Substitutions in a nanobody against PqqD

The target is bacterial coenzyme PQQ synthesis protein D (PqqD): MKILKQLSKRKIVDDVILVPIGDTSLKLKGLITLNETGEFLWDRLPDAKDAAELADALAAEYEVDLKDALADVESFLSGLRELAII

The starting nanobody, numbered sequentially along its chain, is: EVQLLESGGGEVQPGGSLRLSCAASGFTFSSYAMSWYRQAPGKQREWVSYINARGGTAYAESVKGRFTISRDNAKNTLYLQMSSLRAEDTAVYYCAKITPGFTYHGLELLHPVWGQGTLVTVKP

The predicted pose of the binder on its target:
């Protein structure tokens, strides 16, 4: 999936943040924090074809039901779409 | 009501140093992440530096190694120590309280609440 905005990941002791850079600073005035599963999905987002591929990866890594993993991935992607990041 | 008052701006020569301060009130300062942003003439406001409530820090690549963010929770004050200043650092600098916002699975959008800003001018 394509990331349409310039964001820089920063890992700070106990926080993971995405910081808008370049043109993104014009539209996204805030910062994004990622939790553990959010970072997992973010790191795999560029190489994933779709939500199903991300859900397979999430379910395999965390040994959770695929239906729950897909719901979590769709919520995560919904957030990124609302921010026009994807 | 949240109040953020920046100070310490002024004119400096290239290679010079300044220390910016931000006096915070109206919230529990020690509980919130804080940040510095800047806006150069004719440009958009851009992120400079971030400090979490526990003192962990991050910097924009353009200022890394030259700027140091710090906080004094006893004085409710955020600082930005600037050194090796360049003409491109000329901007109004804004203190920001980083507040919780919308949440989705695995992510949360945090929103800055801005101060009034303090002008830093690096002479050509």
């Amino acid at each position: 999936m394509k990331i349409l905005k310039q964001l820089s990941k920063r890992k700070i002791v106990d926080d993971v943040i995405l910081v808008p850079i370049g043109d993104t600073s014009l539209k996204l005035k805030g910062l994004i924090t990622l939790n553990e599963t959010g970072e997992f999905l973010w790191d795999r987002l560029p190489d994933a074809k779709d939500a199903a591929e991300l859900a397979d990866a999430l379910a395999a890594e965390y040994e959770v039901d695929l239906k729950d993993a897909l719901a979590d991935v769709e919520s995560f992607l919904s957030g990124l779409r609302e921010l026009a990041i994807i | 009501e949240v109040q953020l008052l920046e100070s310490g701006g002024g004119e400096v020569q290239p290679g010079g140093s300044l220390r910016l301060s931000c006096a915070a009130s109206g919230f529990t300062f020690s509980s919130y992440a804080m940040s510095w942003y800047r806006q150069a003439p004719g440009k958009q406001r851009e992120w400079v530096s971030y400090i979490n409530a526990r003192g962990g820090t991050a910097y924009a690549e353009s200022v890394k190694g030259r700027f140091t963010i710090s906080r004094d929770n006893a004085k409710n004050t955020l600082y930005l120590q600037m050194s090796s200043l360049r003409a491109e650092d000329t901007a109004v600098y804004y203190c920001a309280k980083i507040t919780p916002g919308f949440t989705y699975h695995g992510l949360e959008l945090l929103h800055p609440v801005w101060g009034q800003g303090t002008l830093v001018t690096v002479k050509p």

All structures and binding effects here are computed, and only experiments could confirm them.

Suppose the starting nanobody carried Y50R and I98L. Would it become a poorer binder? Yes, the prediction is a poorer one. Its Y50, in CDR2, lies against target I12, I17 and L31 and hydrogen-bonds to D15, while I98, in CDR3, also meets target L31. The mutant cannot be placed reliably, so it is only an inference that arginine suits this greasy patch badly.

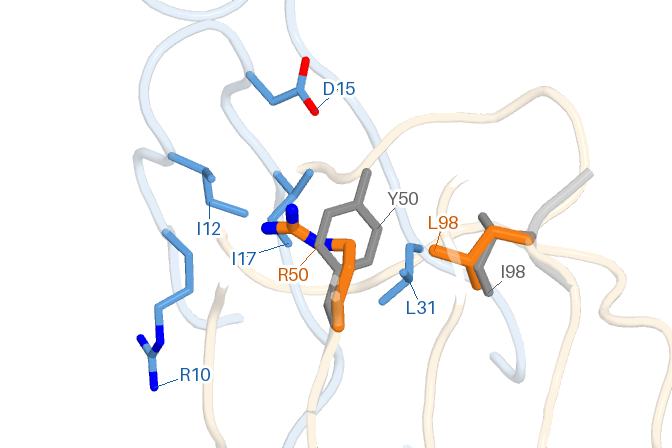
Y50R and I98L are laid onto the earlier pose near target I12, D15, I17 and L31, with old side chains gray, new ones orange and target residues blue. Throughout, dashed lines are the polar contacts of just the one model drawn; the description keeps to bonds found in a majority of the models.

What's the likely effect of G106A with L110V? Likely a large loss in predicted binding, with no dependable pose. Both original CDR3 residues make backbone hydrogen bonds, G106 with target N35 and L110 with target L31. An added methyl or a branch near the backbone may disturb that pairing.

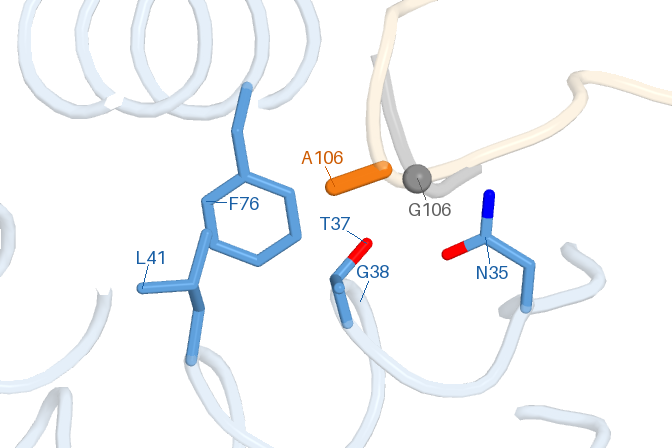
G106A is shown beside target N35, G38 and F76.

How would N52E and A58F, both in CDR2, change the interaction? They are predicted to weaken it greatly. N52 hydrogen-bonds to target D14 and D15, and the small A58 sits against target R10 and I12. Charge or crowding could be responsible, but the mutant's placement is too uncertain to tell.

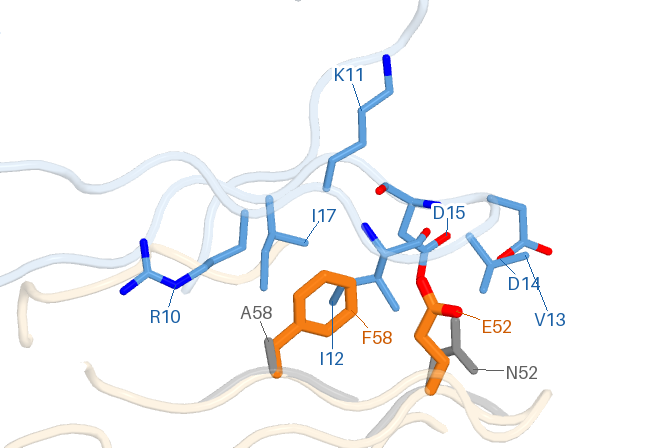
N52E and A58F are overlaid on the earlier pose near target R10, I12, D14 and D15.

What's the verdict on Y50W with L107F? Very favourable: modelled binding improves greatly, and this mutant replaces the start as the current lead. In CDR3, L107 touches target F76 and L80, whereas phenylalanine also reaches I32, L34, G79 and L83. W50 keeps tyrosine's packing but loses the bond to target D15, and binder Y104 trades its bond to target E82 for contact with L83. Better filling of the hydrophobic hollow between strand and helix is a plausible cause, though the substitutions arrive together.

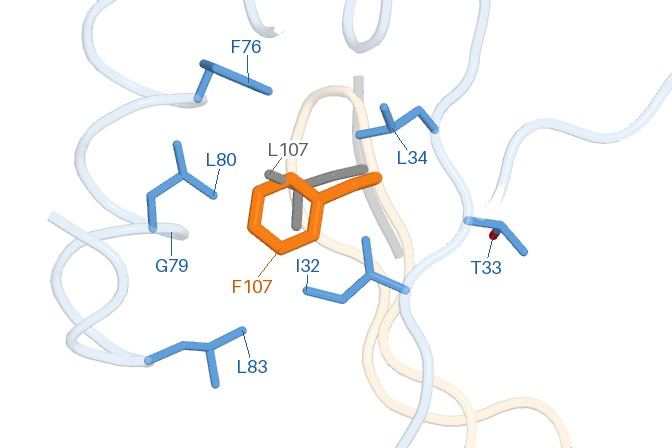
L107F is shown among target I32, L34, F76, L80 and L83.

Suppose N52F, G106Y and F107H were present. Would binding suffer? Yes, severely, in the prediction, and no trustworthy pose emerges. The mutant removes a hydrogen-bonding partner of target D15, adds bulk beside target N35 and offers a polar ring to the hydrophobic hollow. Any of these might hurt.

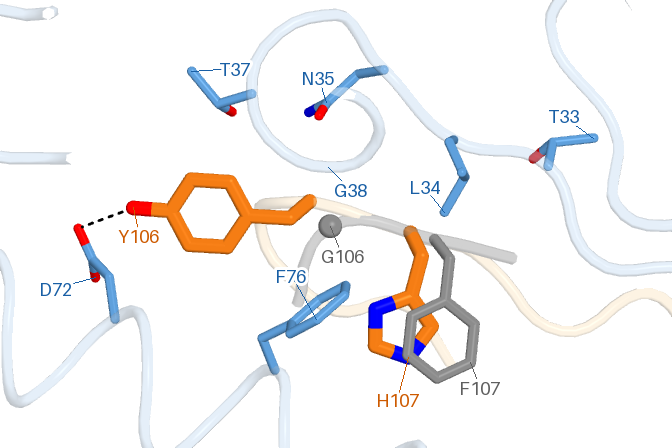
F107H and G106Y are shown near target L34, N35 and F76.

What's the likely effect of W50Y with P100V? A gain in predicted binding, so both are carried forward. Tyrosine covers target I12, I17 and L31 as tryptophan does, and its hydroxyl restores the bond to D15. Binder position 100 makes no lasting target contact either way, though valine could contribute by altering CDR3's shape.

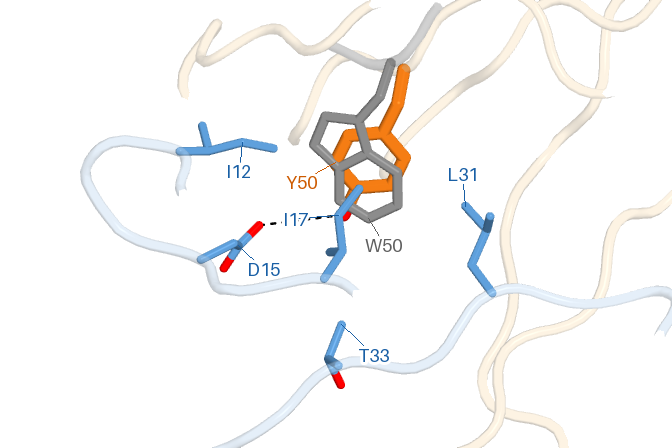
W50Y is shown with target I12, D15, I17 and L31.

How would E108Y change the interaction? It would weaken it sharply, by computation. This CDR3 position keeps its backbone bond to target T33, and the new ring rests on that threonine, while binder L110 loses contact with it. The ring may be displacing a more useful neighbour.

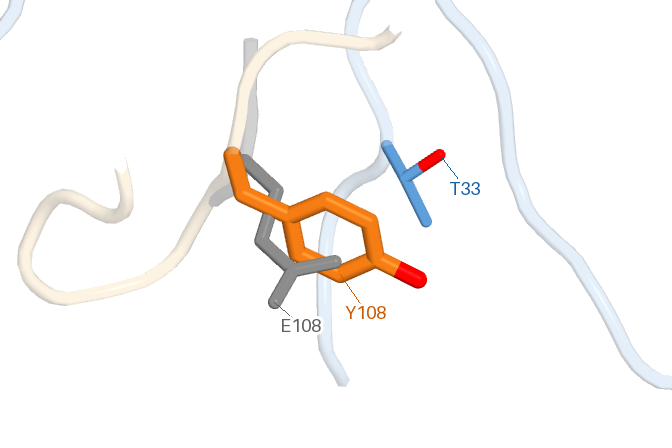
E108Y is shown beside target T33.

What's the verdict on N52S with F107L? Unfavourable, with much weaker predicted binding. Serine only grazes target D15, where asparagine bonds to both D14 and D15. Leucine retains target I32, F76 and L80 but gives up L34, G79 and L83. Both side chains seem too small for their sites.

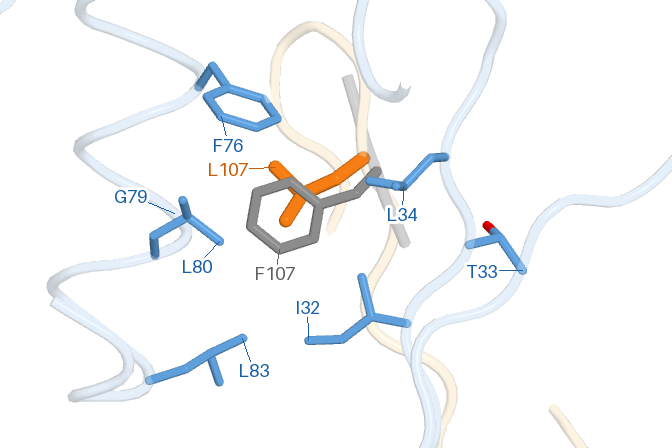
F107L is shown among target I32, L34, F76, L80 and L83.

Suppose the current lead had N52K and L110T. Would it be a poorer binder? Yes, it is expected to be. Lysine forms a salt bridge with target D15, but binder Y50 loses its bond to that aspartate, and binder R54 its salt bridge to target D14. Threonine preserves the backbone pairing with target L31 without leucine's packing against L31 and T33. These losses apparently outweigh the new charge pair.

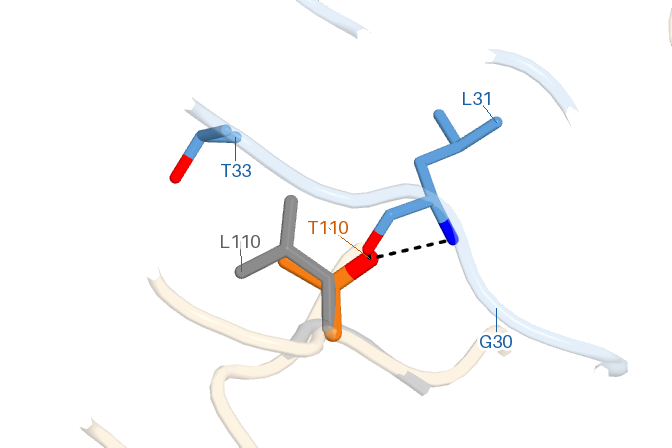
L110T is shown with target G30, L31 and T33.

What's the likely effect of N52E alone? Likely a gain in modelled binding, and it joins the current lead. Glutamate brings negative charge close to target D14 and D15, yet it lies along the loop from I12 to D15 and hydrogen-bonds to the backbone of both aspartates. That fit presumably outweighs the repulsion. This casts suspicion on A58F in the earlier pair, although the background differs.

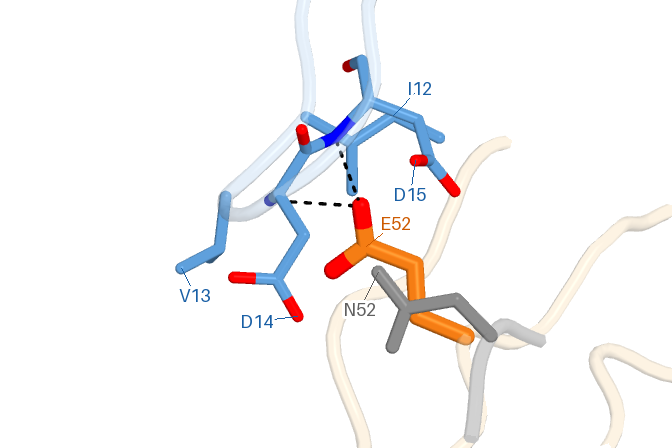
N52E is shown beside target I12, V13, D14 and D15.

How would E108Q, L109Y and H111E, all in CDR3, change the interaction? They are predicted to strengthen it, and all three are kept. L109 only brushes the target, whereas tyrosine settles against target L28, G30 and L83 and bonds to the backbone of G30. Q108 retains the backbone bond to target T33, and binder position 111 still has no steady partner. The contacts point to tyrosine, but its share is not isolated.

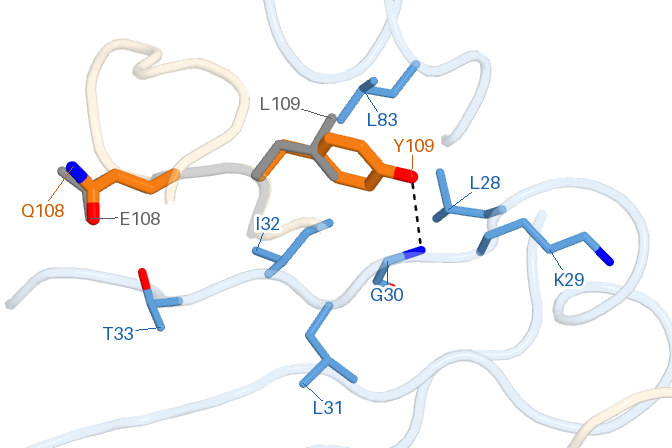
L109Y and E108Q are shown with target L28, G30, T33 and L83.

What's the verdict on Y50F with R54F? Strongly unfavourable for computed binding. F50 keeps the hydrophobic contacts but has no hydroxyl for target D15, and F54 offers nothing in place of the salt bridge to target D14. Binder E52 also loses backbone bonds to target V13 and D14, suggesting that these polar CDR2 contacts support one another.

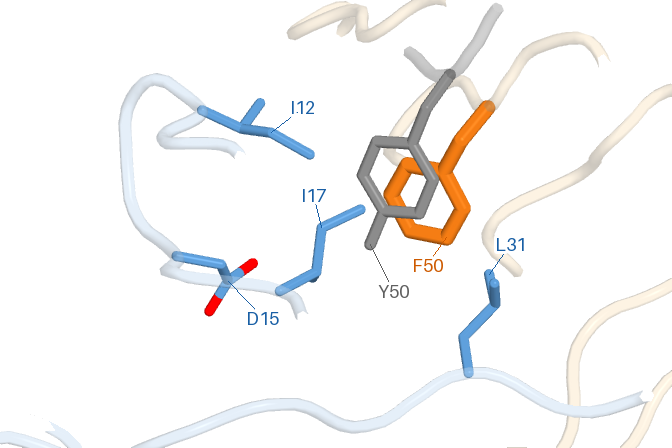
Y50F is shown with target I12, D15, I17 and L31.

Suppose Y59I and P112Y were present. Would the binder be poorer? Yes, as modelled. In CDR2, Y59 has a backbone hydrogen bond with target R10, which isoleucine hardly reaches. In CDR3, position 112 exchanges contact with target K29 for G30 and L31, apparently without making up the difference.

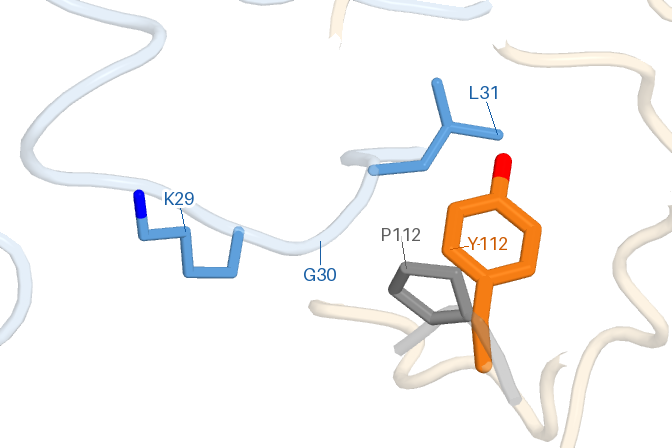
P112Y is shown beside target K29, G30 and L31.

What's the likely effect of Y50L with Y109W? A large predicted loss. Tryptophan spreads across target L28 through I32 but lacks tyrosine's bond to G30. Leucine gives up most of Y50's packing and its bond to target D15, and binder E52 loses contacts too. Broader contact in CDR3 does not seem to rescue a loosened CDR2.

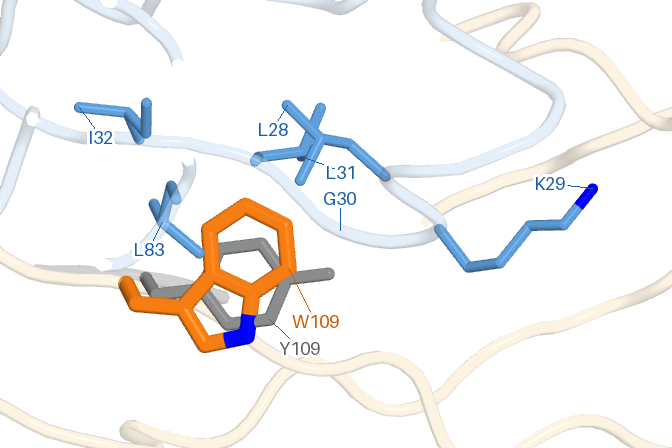
Y109W is shown with target L28 through I32 and L83.

How would Y104N and L110Q change the interaction? They are expected to weaken it. Binder Y104 lies on the target helix at G79, E82 and L83, bonding to E82; asparagine keeps G79 and bonds to the backbone of S75 instead. Q110 holds on to target L31 but replaces packing against T33 with a hydrogen bond. The new polar bonds may not repay the lost nonpolar contact.

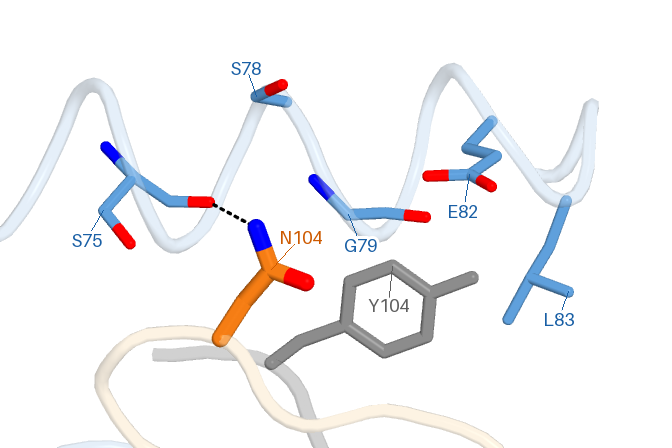
Y104N is shown near target S75, G79, E82 and L83.

What's the verdict on H105N with Y109N? Unfavourable, with far weaker predicted binding. In the current lead, H105 rests against target D72 and S75, and Y109 against target L28, G30 and L83. Removing both rings probably strips away contact surface, though there is no reliable structure to confirm it.

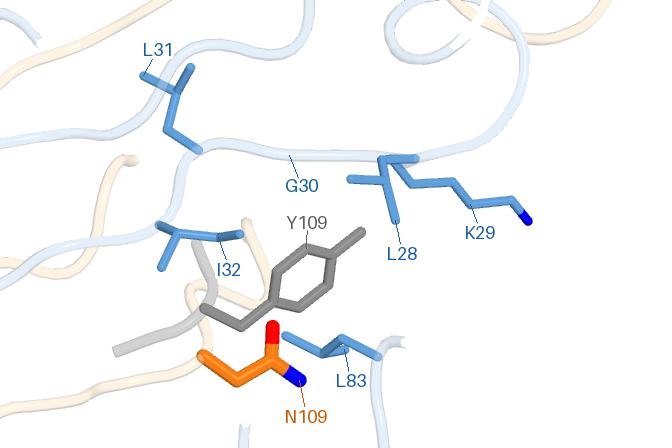
Y109N is shown with target L28, G30 and L83.

Suppose E52D and Y104T were present. Would this make a poorer binder? Yes, a far poorer one by prediction. Aspartate, one carbon shorter, stays near the like charge of target D15 but loses glutamate's bonds to the loop backbone. Threonine bonds to the backbone of target S75 and forfeits tyrosine's packing on the helix. Insufficient reach may matter at both sites.

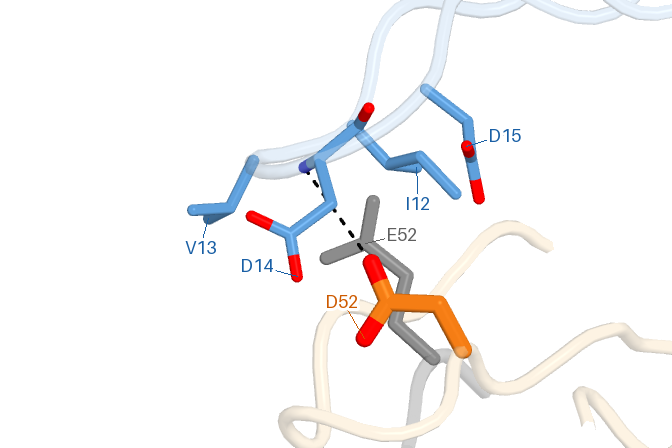
E52D is shown beside target I12, V13, D14 and D15.

The best design overall carries N52E, P100V, L107F, E108Q, L109Y and H111E, and is predicted to bind far better than the start, with a confidently modelled interface: EVQLLESGGGEVQPGGSLRLSCAASGFTFSSYAMSWYRQAPGKQREWVSYIEARGGTAYAESVKGRFTISRDNAKNTLYLQMSSLRAEDTAVYYCAKITVGFTYHGFQYLEPVWGQGTLVTVKP

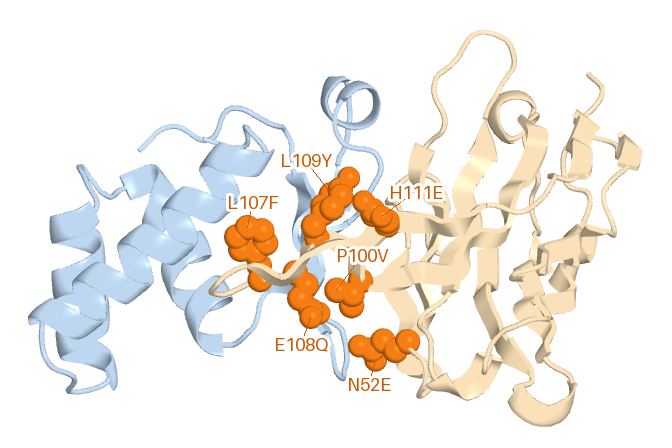
The final complex is shown with the target pale blue, the binder pale orange and the side chains that differ from the start as orange spheres.

So what does PqqD want from a binder? In CDR3, the predictions favor phenylalanine at 107 for the hydrophobic hollow around target F76, flanked by rings at 104, 105 and 109. They also favor backbone pairing with target N35, T33 and L31, supplied by glycine at 106, glutamine or glutamate at 108 and leucine at 110. In CDR2, they favor tyrosine at 50, combining packing with a bond to target D15, and glutamate at 52, long enough to reach the target loop's backbone. Binder R54 pairs with target D14, while A58 and Y59 meet target R10.

The predictions argue against tyrosine at 108 and, less directly because those substitutions come in groups, against bulk at 58 or 106, smaller or more polar residues at 107 and 110, shortened side chains at 52 and 104, and giving up the tyrosine at 50. On this target, a side chain's fit and the neighbouring contacts it preserves appear to be better guides than charge or size alone.